# Fitting a nanobody to a strand and its neighboring helices

How can one binder satisfy backbone hydrogen-bonding groups, greasy side chains and charged lysines at once? That is the problem posed by this site on a DUF4325 domain-containing protein from Halomonas.

The target sequence: MTKTLKYKGSLANRNTAAQERHQIEELAYKGEQVVLDYSEVSSLSGSYADELFGVFTQRHGAQALKSTLKVKGASQAVAHAIGQAIQQRMKAHAA

The starting nanobody: QVQLQESGGGLVQAGGSLRLSCAASGSTVSTNNMGWYRQAPGKQRELLASINSVGRIDYADSVKDRFTISRDNAKNTVYLQINSLKPEDTAVYYCNSIPDYFGPPGDPYWGQGTQVTVSS

Backbone model:
């Protein structure tokens, strides 16, 4: 099953990102895929991107991230921040 | 393998116009996050315009009145119309693609660039 979550505005709060990551991890454990609809997101902070996407990658690996998560509608700036967060944690990952 | 080929650059007098093209293979422009950048010598690469899979278009404030991004899905090509050119627009213009259709945003793919030179 695929669950779509829609977001709007500025995403900057690290604690909110951690809560969202927890929800995504629970959905992934149940075998669900998650689409994050960022089409109305105006900005995404590096700390939010790191906590949600970076930490997910460090905890579960890049393949689990790719099989679990799709980001829809992000601006170039937001897409870049997400990619950077993933890459930085992949460099730190022991595998 | 994704390949991006920019074209349409050249030497043009101030006040003139060019249409830059970015032809893609190995990926689909309508399902990726596509962007146009430029880099002048000694300066950092600068985002000018982008168009993504849901049709969201963004422009840098410095160019929004003069530049227009568009795409032709049948030709798998993204365009940048650059009007009212000034000598300070002289740079190498790059297209990029951030693959984000089948997962989270990945590493960007870059073209080799096309030179735009604006003479006074």
């Amino acid at each position: 099953m695929t669950k779509t979550l829609k977001y709007k505005g500025s995403l900057a709060n690290r604690n909110t990102a951690a809560q969202e990551r927890h929800q995504i991890e629970e959905l992934a454990y149940k075998g669900e895929q998650v689409v994050l609809d960022y089409s109305e997101v105006s900005s995404l902070s590096g700390s939010y991107a790191d906590e949600l996407f970076g930490v997910f990658t460090q905890r579960h690996g890049a393949q689990a991230l790719k099989s679990t998560l799709k980001v829809k509608g992000a601006s170039q700036a937001v897409a870049h921040a997400i990619g950077q967060a993933i890459q930085q944690r992949m460099k730190a990952h022991a595998a | 393998q994704v390949q991006l080929q920019e074209s349409g650059g050249g030497l043009v007098q101030a006040g003139g116009s060019l249409r830059l093209s970015c032809a893609a293979s190995g990926s689909t422009v309508s399902t990726n996050n596509m962007g146009w950048y430029r880099q002048a010598p000694g300066k950092q690469r600068e985002l000018l315009a982008s168009i993504n899979s849901v049709g969201r278009i963004d422009y840098a404030d410095s160019v929004k009145d003069r530049f227009t991004i568009s795409r032709d899905n049948a030709k798998n090509t993204v365009y940048l119309q650059i009007n009212s050119l000034k000598p300070e627009d002289t740079a190498v213009y790059y297209c990029n693609s951030i693959p984000d259709y089948f997962g989270p945003p990945g590493d960007p793919y870059w073209g080799q660039g096309t030179q735009v030179t604006v003479s006074s």

All structures and outcomes here are computed, not measured, and real binding may differ. Numbering runs sequentially along each chain, without an antibody scheme. Each trial alters the parent, the best design so far.

## Trial 1: D58T and D107N

Do D58T and D107N leave binding intact?

Result: No, they impair predicted binding. In CDR2, position 58 loses its faint contact with target Ser75, while CDR3's position 107 still grazes target Gln87. Elsewhere, binder Tyr101 loses a backbone hydrogen bond to target Lys70, which may matter more. The parent stays.

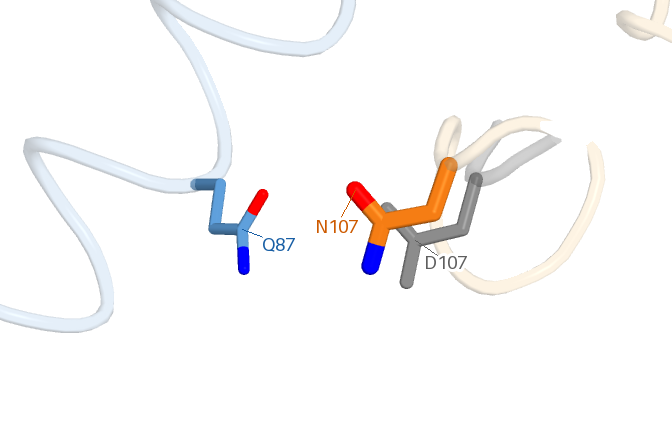
D107N beside target Gln87, with the old side chain gray, the new one orange and the target blue. Throughout, dashed lines are the polar contacts of just the one model drawn; the description keeps to bonds found in a majority of the models.

## Trial 2: I98L and G103R

Do I98L and G103R, both in CDR3, make the binder stick better?

Result: Yes, predicted binding improves, and both carry forward. Where glycine only skimmed the surface, Arg103 lies against target Lys66 and Lys70 and hydrogen-bonds to the Lys66 backbone. Binder Asp100 also gains a backbone bond with target Gly73. These gains may outweigh the like charges nearby and Leu98's looser fit against target Gln76 and Ala79.

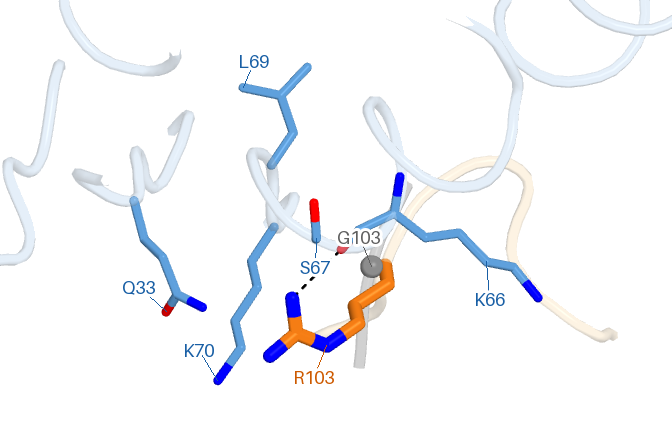
G103R with target Lys66, Ser67, Leu69 and Lys70.

## Trial 3: R103P, P104K and P105Y

What do R103P, P104K and P105Y in CDR3 do to affinity?

Result: They lower predicted affinity sharply. Pro103 lacks arginine's hydrogen bond, Lys104 abandons proline's contacts with target Phe53, Leu65, Leu69 and Val71, and Tyr105 loses target Ile86. That nonpolar patch probably suits a charged lysine poorly.

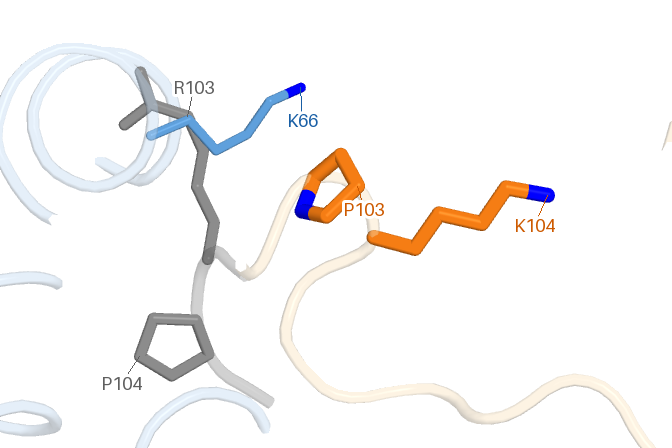
R103P and P104K near target Lys66, with the old binder laid onto the new pose.

## Trial 4: F102Y and R103G

Would F102Y and R103G in CDR3 compromise the binder's hold?

Result: Yes, the predicted hold is far weaker. Phe102 pairs its backbone with target Val71 and rests against Val71 and Ala79, whereas Tyr102 only grazes Val71. Gly103 gives up both target lysines, and its flexibility may loosen the loop.

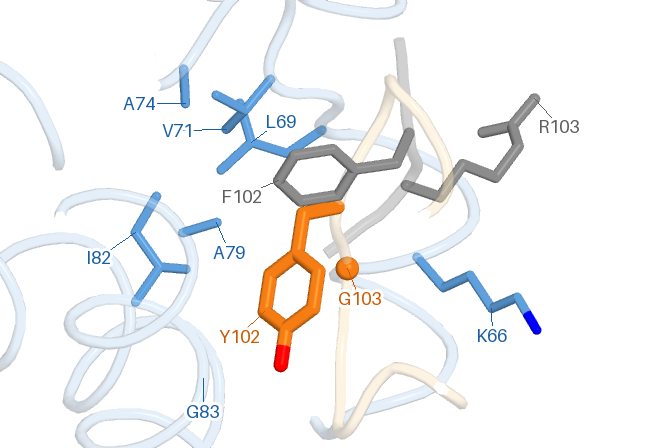
F102Y and R103G with target Lys66, Val71 and Ala79.

## Trial 5: Y101W and R103K

Do Y101W and R103K in CDR3 improve binding?

Result: No, predicted binding worsens. Tryptophan covers the same target residues as tyrosine: Val35, Lys70 and Lys72. Lys103 keeps arginine's packing but loses its hydrogen bond to the target backbone, one possible cause of the decline.

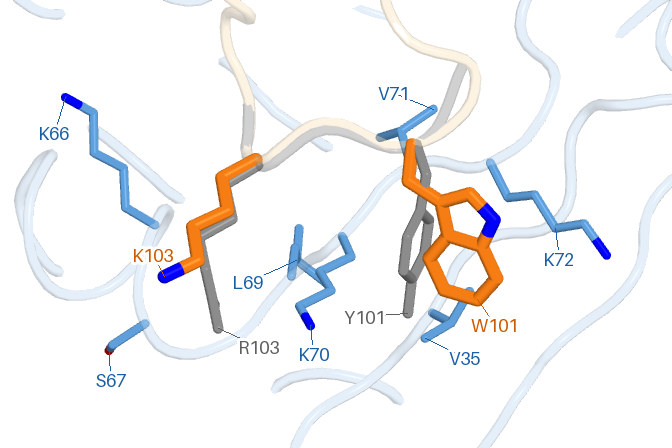
Y101W and R103K with target Val35, Lys66, Lys70 and Lys72.

## Trial 6: N33S and G35Y

Should we expect N33S and G35Y in CDR1 to boost binding?

Result: No, expect a steep decline. The variant cannot be placed reliably. In the parent, Asn33 hydrogen-bonds to target Ala74 and Gln76, and Gly35 sits just beside that glutamine. Serine may be too short, or tyrosine too bulky.

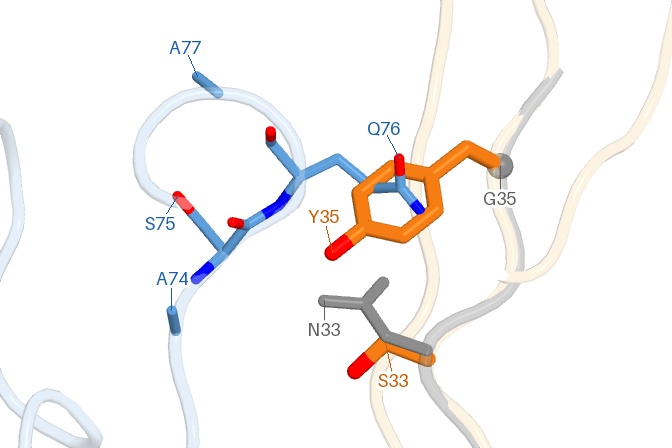
N33S and G35Y laid onto the parent's pose, near target Ala74 and Gln76.

## Trial 7: D100E and F102Y

Do D100E and F102Y in CDR3 leave binding intact?

Result: Yes, and predicted binding improves, so both join the parent. The two positions keep their backbone bonds with target Gly73 and Val71, respectively. Binder Leu98 settles against target Gln76 and Ala79, and framework Tyr37 meets target His80, though other contacts disappear. Tyrosine evidently can fit at 102, which casts suspicion on R103G in trial 4.

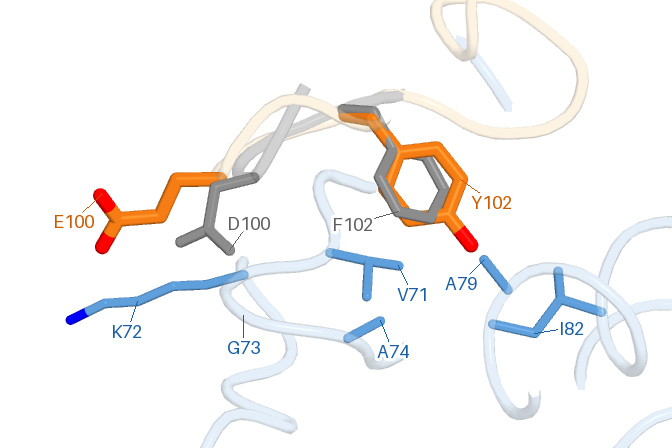
F102Y and D100E with target Val71, Gly73 and Ala79.

## Trial 8: N33Y, E100D and Y102R

Do N33Y, E100D and Y102R make the binder stick better?

Result: No, predicted binding is much worse. No dependable complex emerges. In the parent, these CDR1 and CDR3 positions bond through their backbones to target Gln76, Gly73 and Val71. Bulk at 33 or charge at 102 could disturb that arrangement.

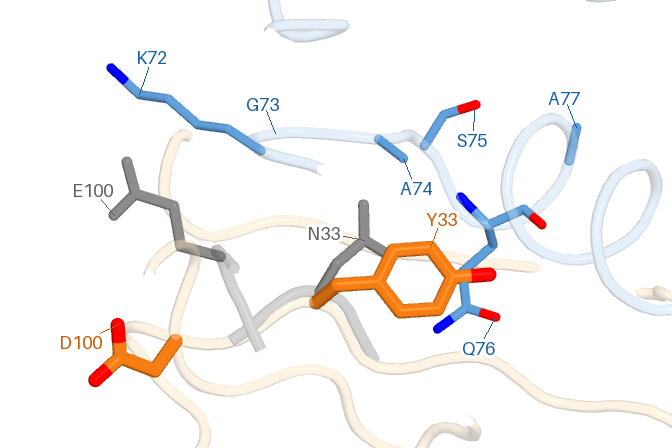
N33Y and E100D laid onto the parent's pose, near target Gly73 and Gln76.

## Trial 9: V54R, Y101L and P105L

What do V54R, Y101L and P105L do to affinity?

Result: They raise predicted affinity, and all three are kept. In CDR3, Pro105 touches target Ala62 and Ile86, while its leucine replacement reaches Ala62, Leu65, Lys66 and Met90. Leu101 adds target Val35 to tyrosine's contacts with Lys70 and Lys72. Broader nonpolar packing plausibly explains the gain, even though binder Arg103 loses its hydrogen bond. CDR2's position 54 makes no lasting contact before or after.

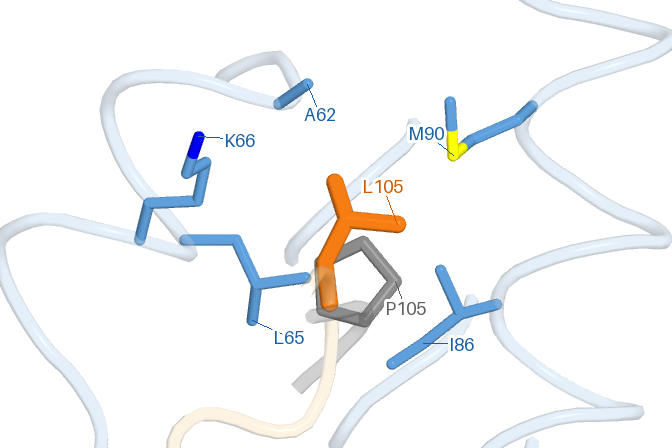
P105L among target Ala62, Leu65, Lys66, Ile86 and Met90.

## Trial 10: G35N and L101I

Would G35N and L101I compromise the hold?

Result: Yes, the predicted hold weakens greatly. In CDR1, Asn35 gains a hydrogen bond to target Gln76, but binder Asn33 loses its own. In CDR3, Ile101 misses target Val35, perhaps because it branches closer to the backbone than leucine. An added hydrogen bond need not be a net gain.

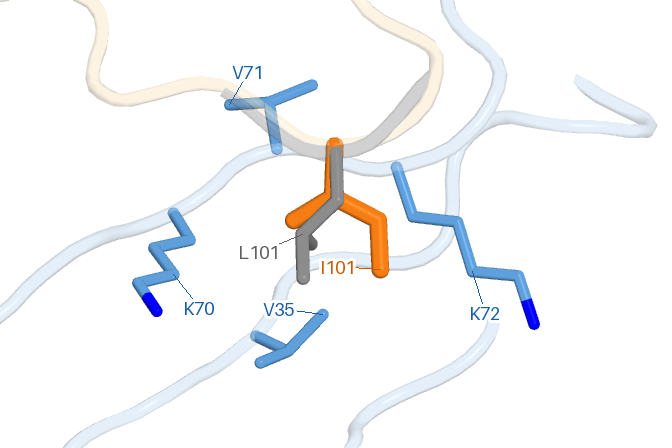
L101I with target Val35, Lys70 and Lys72.

## Trial 11: N96K and Y102F

Do N96K and Y102F in CDR3 improve binding?

Result: No, predicted binding is far worse. The binder's placement becomes uncertain. Phenylalanine served at 102 in earlier parents, so the likelier culprit is the long, charged lysine replacing Asn96, a hydrogen-bond partner of target Gln76.

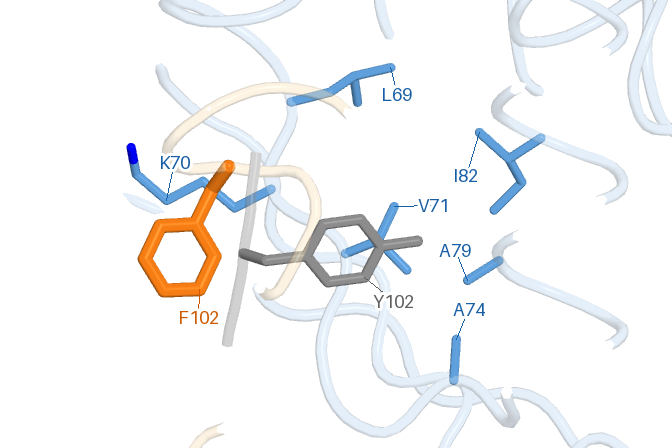
Y102F with target Val71, Ala79 and Ile82.

## Trial 12: L98I, E100D and Y102G

Should we expect L98I, E100D and Y102G in CDR3 to boost binding?

Result: No, expect a large drop, with no trustworthy pose. Ile98 and Asp100 both occur in the starting design, making Gly102 the main suspect. It removes the ring lying against target Val71 and may make the paired backbone too flexible.

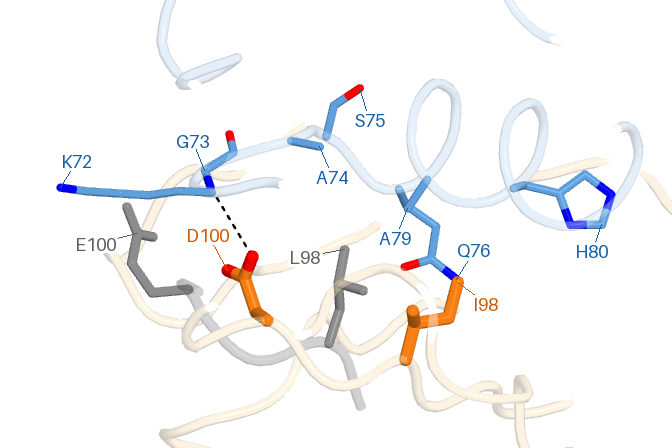
L98I and E100D with target Gly73, Gln76 and Ala79.

## Trial 13: L101A and R103M

Do L101A and R103M in CDR3 leave binding intact?

Result: No, they badly impair predicted binding. Ala101 retains target Lys72 but loses Val35 and Lys70. Met103 touches the same target lysines as arginine, so the contacts point toward alanine being too small, although neither replacement is tested alone.

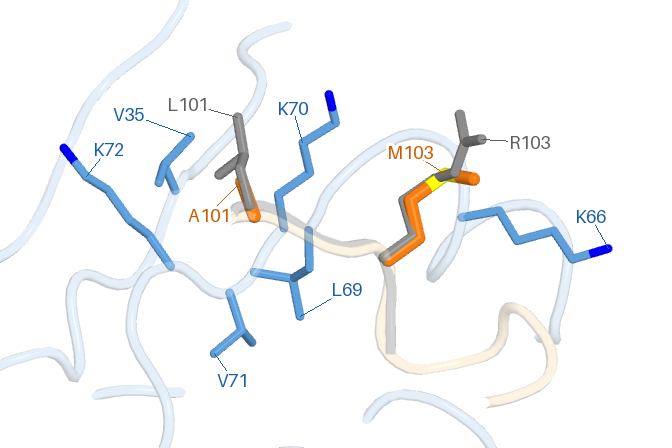
R103M and L101A with target Val35, Lys66, Lys70 and Lys72.

## Trial 14: N33F and Y102I

Do N33F and Y102I make the binder stick better?

Result: No, predicted binding falls steeply. With no credible pose, the cause is uncertain. A ring at CDR1's position 33 might crowd target Gln76, while isoleucine in CDR3 might fit target Val71 less well than flat tyrosine.

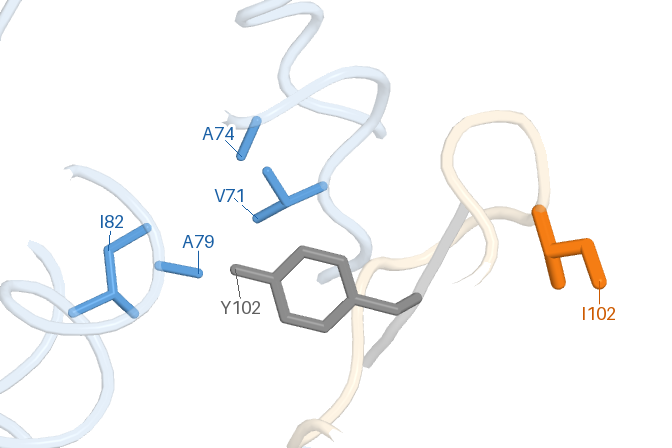
Y102I laid onto the parent's pose, near target Val71, Ala79 and Ile82.

## Trial 15: G35F, Y102R and L105R

What do G35F, Y102R and L105R do to affinity?

Result: They greatly lower predicted affinity, leaving no reliable complex. Judging from the parent, the CDR3 arginines would bring charge to nonpolar target residues such as Val71 and Leu65, and CDR1's phenylalanine could crowd target Gln76.

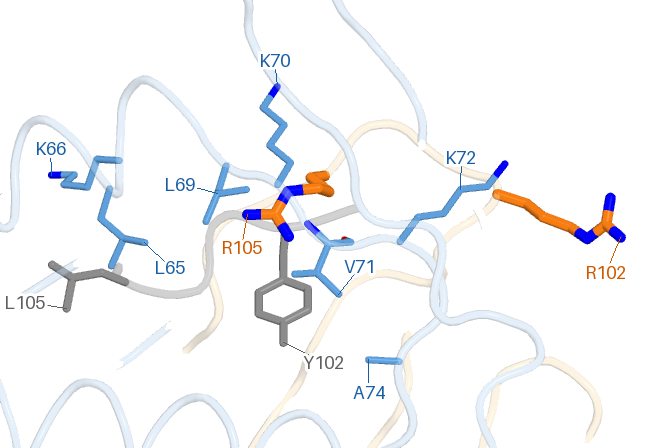
L105R and Y102R laid onto the parent's pose, near target Leu65, Lys66 and Val71.

## Trial 16: L98T, R103S and L105N

Would L98T, R103S and L105N in CDR3 compromise the hold?

Result: Yes, a severe loss is predicted, and the pose is unresolved. The parent's side chains here cover target Ala79, Lys70 and Met90, among others. Small polar replacements probably cannot supply that packing.

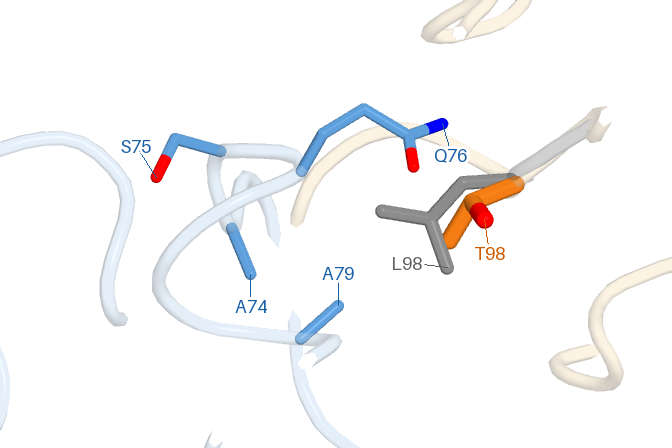
L98T laid onto the parent's pose, near target Gln76 and Ala79.

## Trial 17: T31R, Y102G and R103Y

Do T31R, Y102G and R103Y improve binding?

Result: No, modelled binding is much weaker. CDR1's position 31 still makes no steady contact, and in CDR3, Tyr103 keeps both target lysines. Gly102 preserves the backbone bond with target Val71 but loses the packing, suggesting that backbone pairing alone is insufficient.

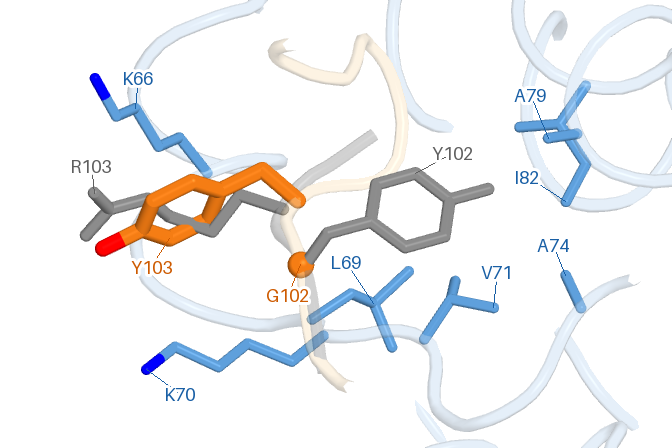
Y102G and R103Y with target Lys66, Lys70 and Val71.

## Trial 18: N33I and L105M

Should we expect N33I and L105M to boost binding?

Result: No, expect a decline. In CDR1, Ile33 keeps the backbone bond to target Gln76 and adds packing. In CDR3, Met105 loses target Ala62, and Leu101 slips off target Val35. New hydrogen bonds appear elsewhere, so the contacts do not clearly explain the outcome.

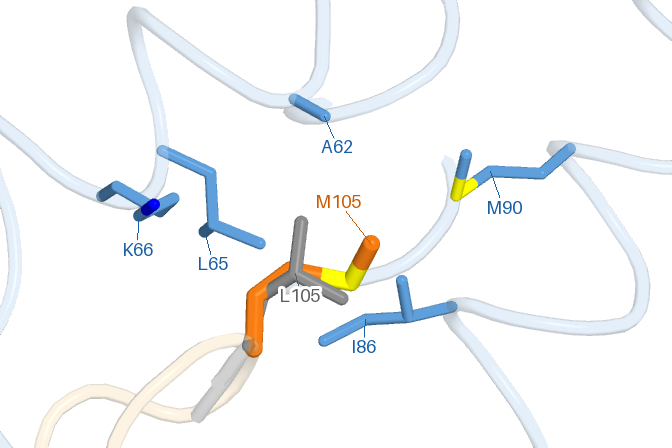
L105M among target Ala62, Leu65, Lys66 and Met90.

## Trial 19: S50R and L98W

Do S50R and L98W leave binding intact?

Result: No, predicted binding suffers heavily, and no convincing pose remains. Ser50 in CDR2 and Leu98 in CDR3 both flank target Gln76 in the parent. Much larger side chains probably overfill that space.

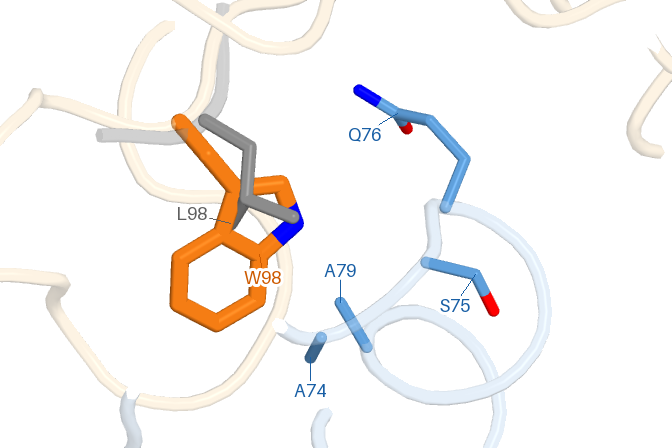
L98W laid onto the parent's pose, near target Gln76 and Ala79.

## What this target wants

The best design comes from trial 9 and is predicted to bind far better than the start. It carries V54R, I98L, D100E, Y101L, F102Y, G103R and P105L.

Its sequence: QVQLQESGGGLVQAGGSLRLSCAASGSTVSTNNMGWYRQAPGKQRELLASINSRGRIDYADSVKDRFTISRDNAKNTVYLQINSLKPEDTAVYYCNSLPELYRPLGDPYWGQGTQVTVSS

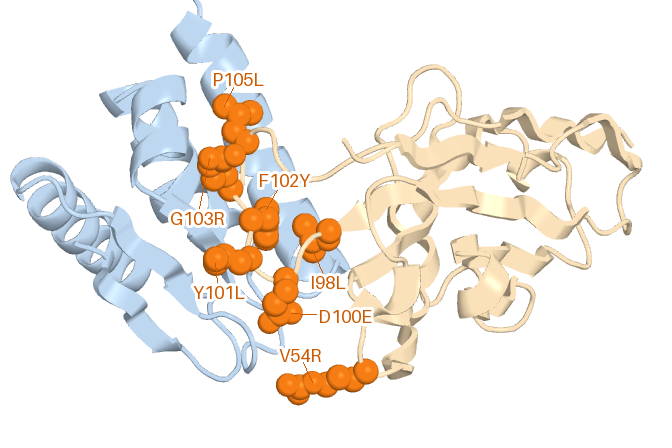
The final complex, with the target pale blue, the binder pale orange and side chains that differ from the start as orange spheres.

The predictions favor a CDR3 that pairs its backbone with target Gly73 and Val71 through positions 100 and 102, then adds side-chain packing. That means leucine at 101 reaching target Val35, an aromatic ring at 102, and a long arginine at 103 along the target lysines. Binder Pro104 covers target Phe53, Val71 and Ile82, while Leu105 meets the mostly nonpolar helical patch.

They also favor a snug setting for target Gln76, with hydrogen bonds from binder Tyr37, Asn96 and the Asn33 backbone, and packing from Leu47, Ser50 and Leu98.

Because replacements come in groups, individual preferences remain inferences. Still, the predictions argue against crowding target Gln76 from binder positions 33, 35, 50, 96 or 98, shrinking 101 through 103 to very small residues, or placing positive charge at 102, 104 or 105.